# Minibinder design review: HPt domain-containing protein

The target is an HPt domain-containing protein from Steroidobacteraceae.

Target sequence: MYPILTRDCHHLHMSHSADAPSDSPAVLDPCMFQDLLESLVAPVAVAAIYQKFLDNAATFIRELASQDDAARVETMHTLKGSAAMLGANRLSALAAKLQSQLHGSIVQVDQAARELEVELAKFREAAAERLLSAGVTLGP

Starting binder: SREERKRRLIRKVLRLERNEEDFDEDFDDDDEDAVEAFRAILRFFRRHPGDRDDKETFLEWAVDNIDEFVEEVREERRAR

All structures and binding effects described here are computed, and none has been measured.

## The surface around target D35, K80 and M85

With F44Y in the binder's second helix, predicted affinity is higher than for the starting design. F44 rests against target M32, D35, L36, S39 and M85, with a backbone hydrogen bond to S39. Tyrosine gives up M32 and S39 but hydrogen-bonds to the target's M85 backbone, suggesting that its hydroxyl anchors the ring. This becomes the best design so far.

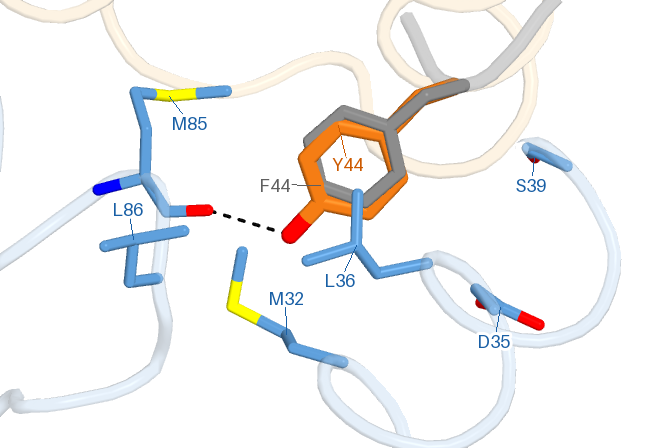
F44Y near target D35, L36 and M85, with the old side chain in gray, the new one in orange and target residues in blue. The close-ups each come from a single predicted structure, whose polar contacts are dashed; the text counts only contacts that most of the models share.

D54N, in the binder's third helix, seems to hurt predicted binding. The neutral amide still touches target G81 and M85, but loses A84 and the aspartate's salt bridge to K80. The negative charge probably matters here, so D54 stays.

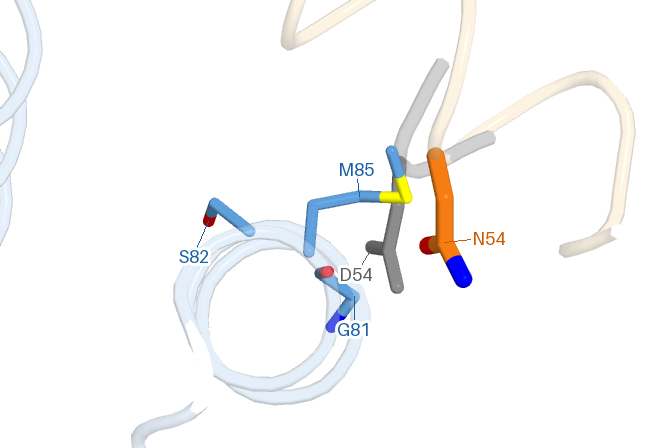
D54N near target G81, S82 and M85, with the old binder laid onto the new pose.

Y44R+D54N likely disfavors complex formation in the model. The variant cannot be placed reliably, so its contacts are unknown. It removes both the ring beside target L36 and the charge facing target K80, and since D54N already does worse alone, the arginine's share is unclear.

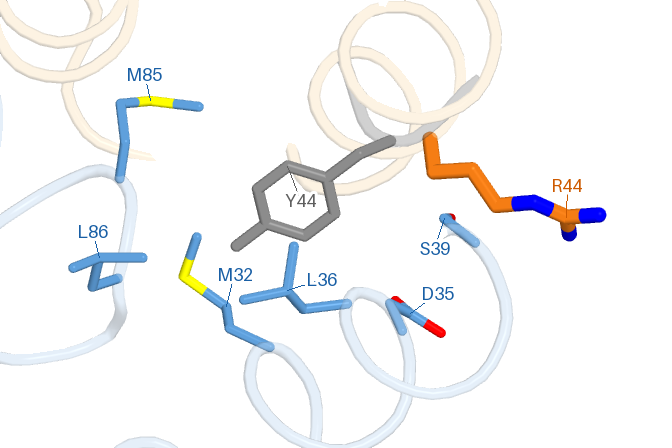
Y44R near target D35, L36 and M85, with the variant laid onto the earlier design's pose.

The sequence containing H48Q is predicted to bind more loosely. In the best design so far, this binder loop histidine touches target M32 and D35 and hydrogen-bonds to the latter. Glutamine can also donate hydrogen bonds, but the variant's pose is too uncertain to show what goes missing.

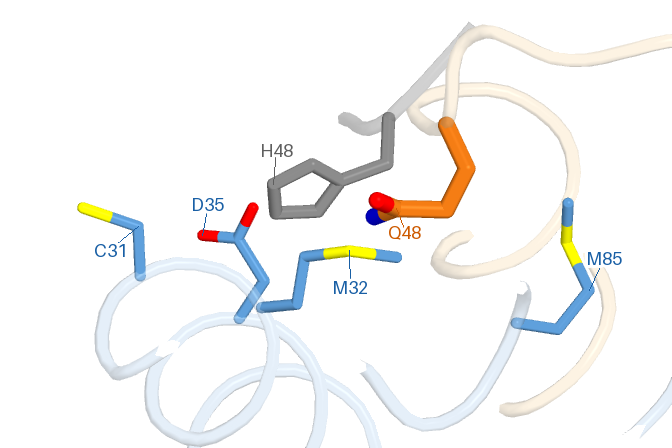
H48Q near target C31, M32, D35 and M85.

Versus the best design so far, F45M is predicted to bind worse. The second-helix phenylalanine lies against target M85, which the replacement only grazes, and binder K55 loses that residue too. A broad, rigid ring probably covers M85 better than a flexible chain does.

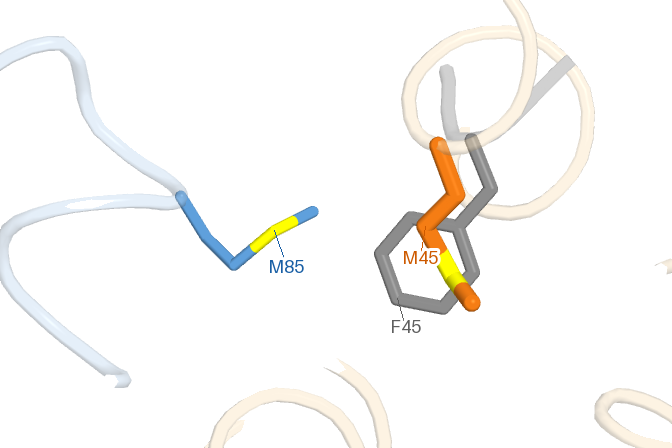
F45M beside target M85.

Y44F+H48Q is expected to lower affinity greatly, and no dependable pose emerges. The pair removes the groups that hydrogen-bond to the target's M85 backbone and D35. The drop exceeds that of H48Q alone, consistent with a useful tyrosine hydroxyl, and Y44 and H48 both stay.

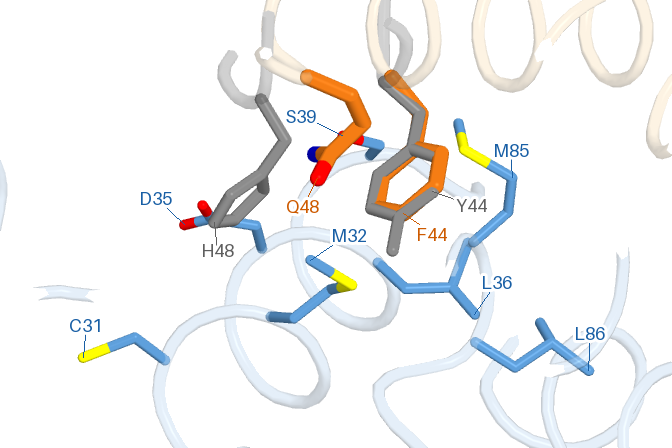
Y44F+H48Q near target M32, D35, L36 and M85.

With T57A, computed affinity is lower. The third-helix threonine sits against target T78 and G81. Glycine has no side chain, so alanine may leave a gap there, though the variant's placement is too doubtful to confirm this.

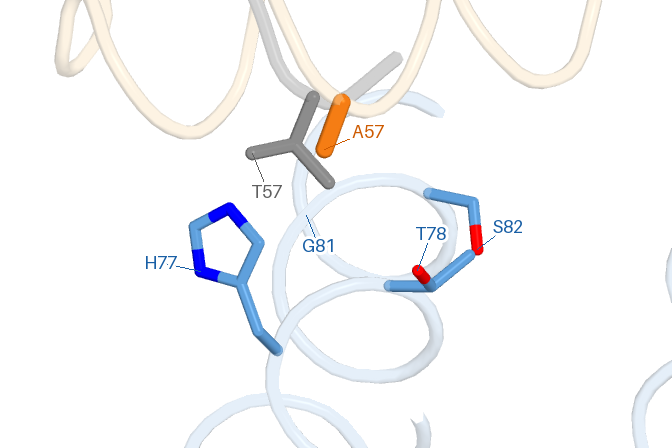
T57A near target H77, T78, G81 and S82.

## The helix bearing target I49 and K52

A37L+W61F seems to help predicted binding greatly. In the second helix, A37 has no stable contact, whereas leucine reaches target L40. In the third, phenylalanine keeps the tryptophan's contacts with target I49, K52 and F53 and drops S82, while binder F69 gains target K52. Added hydrophobic contact, a better-fitting ring or both could be responsible, since neither mutation is tested alone. Both are carried into the new best design so far.

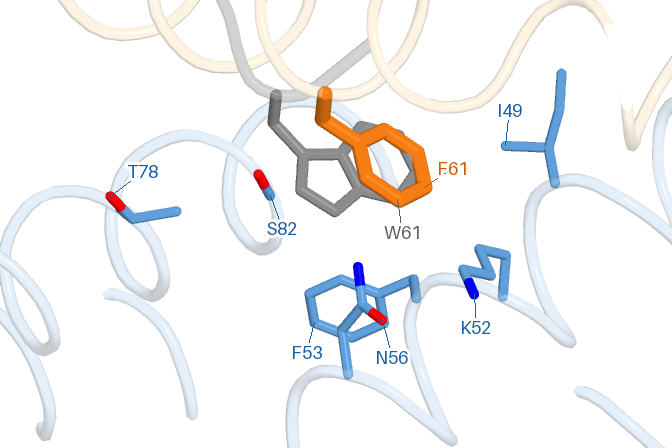
W61F near target I49, K52, F53 and S82.

N65D likely disfavors complex formation by a wide margin in the model. The third-helix asparagine lies against target K52, and although aspartate might seem a natural partner for lysine, it makes no lasting contact. Other contacts shift, with binder F61 gaining target N56 and binder D54 losing target A84. Binder E68 already pairs with this lysine, so a second nearby carboxylate may be unwelcome.

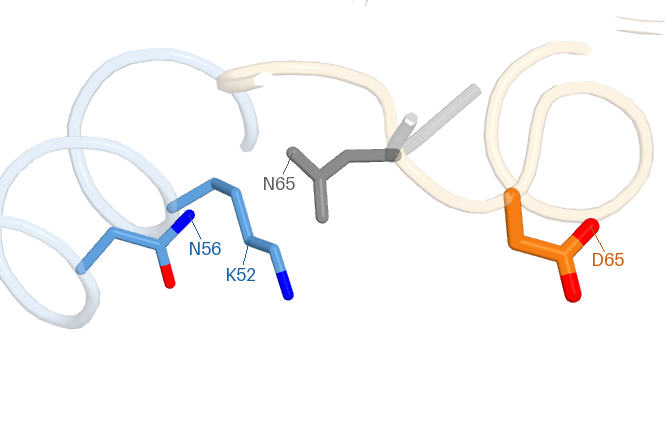
N65D near target K52 and N56.

The sequence containing E76L is predicted to bind more loosely. Near the end of the binder's third helix, glutamate and leucine both touch only target V44. Leucine looks the better chemical match for valine, and the contacts do not explain the loss.

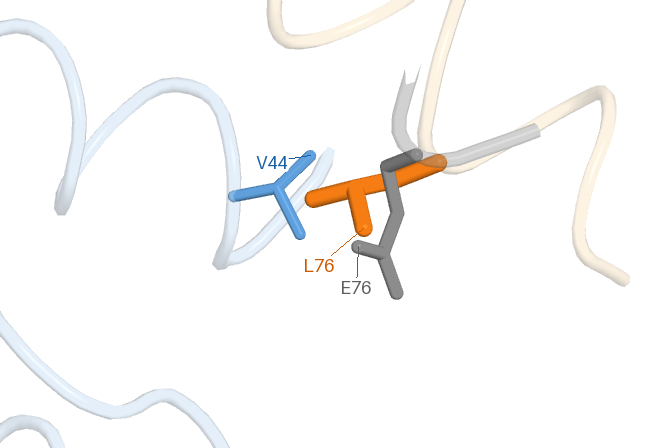
E76L beside target V44.

Versus the best design so far, R43H+N65F is predicted to bind worse. In the second helix, histidine still touches target S39 but lacks the arginine's hydrogen bond to its backbone. F65 spreads from target K52 onto A48 and I49, while binder F69 loses I49 and K52, so the new ring may simply displace an existing one. Either mutation could account for the loss.

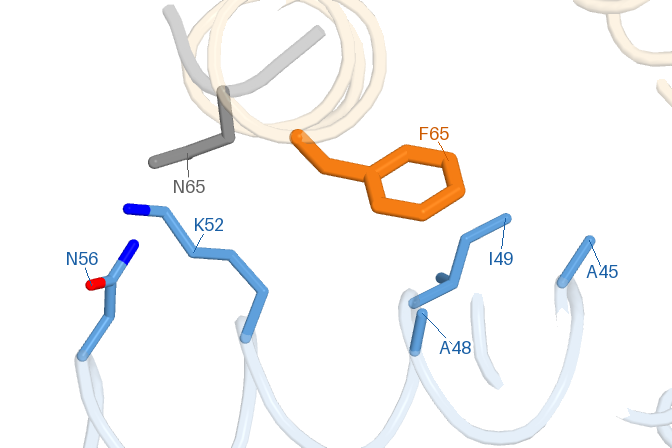
N65F near target A48, I49 and K52.

F61S+E72M is expected to lower affinity sharply. Serine only brushes target K52, leaving the I49 and F53 contacts unfilled, and binder E68 loses its salt bridge to K52. Further along the third helix, methionine touches target A48 just as glutamate does. The missing ring is the more plausible cause, although the two are not separated.

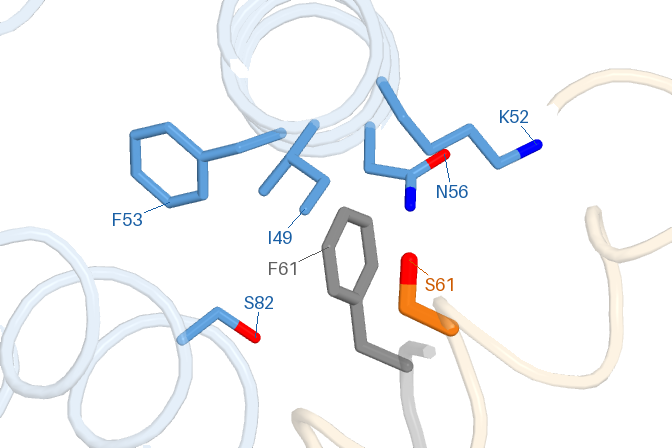
F61S near target I49, K52 and F53.

## The edge at target V41 to V44

With E76Y, predicted affinity is higher. Tyrosine keeps target V44 and extends to A42, while binder V73 gains target V41. Because leucine does worse at this position, the benefit probably comes from the ring's reach and flat surface rather than from hydrophobicity alone. Y76 joins the best design so far.

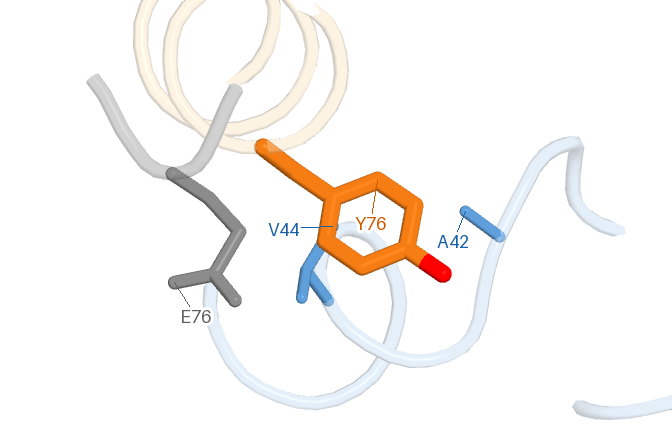
E76Y beside target A42 and V44.

## The patch at target M32 and M85

H48Q, now alongside L37, F61 and Y76, seems to hurt predicted binding. Here histidine touches only target M32, while glutamine adds M85 and a hydrogen bond to D35. However, binder F45 and D54 lose target M85, and binder E36 loses target V41. Glutamine may gain its contacts at the expense of others, a reminder to judge the whole interface.

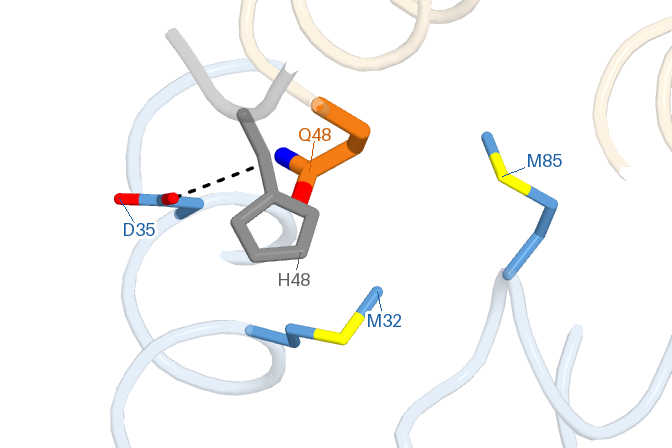
H48Q near target M32, D35 and M85.

Y44F+H48Q likely disfavors complex formation in this modelled background as well. Phenylalanine keeps target D35 and L36 but cannot hydrogen-bond to the M85 backbone, and glutamine touches target M32 and M85. Binder R47 trades its salt bridge with target E38 for a hydrogen bond to S39. H48Q does worse alone too, so the loss cannot be assigned to the hydroxyl.

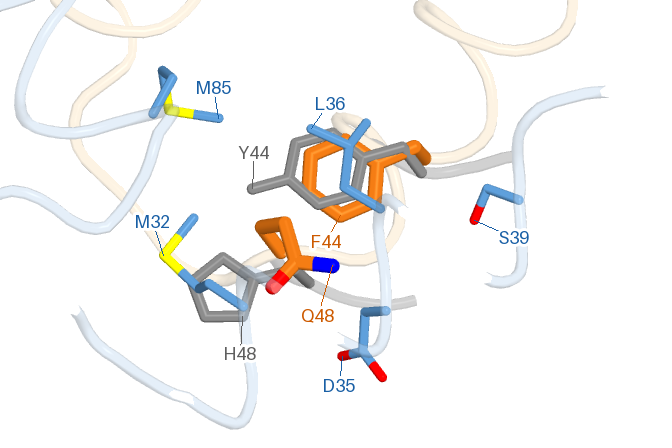
Y44F+H48Q near target M32, D35, L36 and M85.

The sequence containing K55L is predicted to bind far more loosely. The third-helix lysine lies against target M85, which leucine scarcely reaches, and binder E36 and V73 both lose target V41. Lysine's long aliphatic stem may supply a contact that a shorter, branched chain cannot, though its charge could also matter. K55 stays.

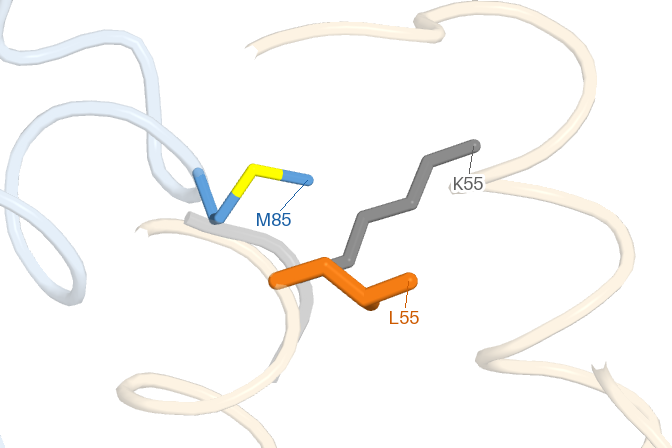
K55L beside target M85.

## What the target wants

The best design overall carries A37L+F44Y+W61F+E76Y. It is predicted to bind far better than the starting design, with a confidently modelled interface.

Final binder: SREERKRRLIRKVLRLERNEEDFDEDFDDDDEDAVELFRAILRYFRRHPGDRDDKETFLEFAVDNIDEFVEEVREYRRAR

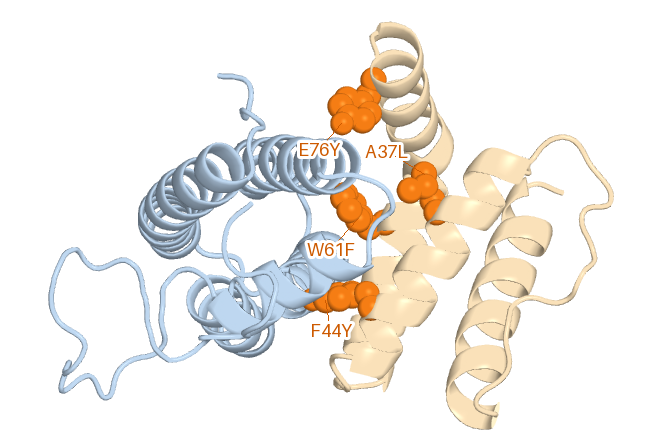
The final complex, with the target in pale blue, the binder in pale orange and the side chains that differ from the start as orange spheres.

The predictions favor aromatic rings at several binder positions. Y44 covers target D35 and L36 and hydrogen-bonds to the M85 backbone, F45 covers M85, and Y76 reaches A42 and V44. Binder F61 sits on target I49, K52 and F53, flanked by binder F58 and F69, which are untested. L37 arrives with F61 but has no steady contact in the final model, so its role remains open.

Around these rings, the predictions favor an acidic binder residue 54 facing target K80, histidine at 48 beside target M32, lysine at 55 along target M85, threonine at 57 over target G81, and neutral asparagine at 65 beside target K52. Binder R43 hydrogen-bonds to the target's S39 backbone, while binder R47, D51 and E68 form salt bridges with target D35 and E38, K80, and K52, respectively. None of these four is tested alone.

The predictions argue against removing the rings at binder positions 45 and, probably, 61, neutralizing 54, shrinking 57, or placing glutamine at 48 or aspartate at 65. They also disfavor leucine at 55 and 76, where a hydrophobic partner on the target makes it tempting. Shape and reach appear to count for more at those positions than hydrophobicity does.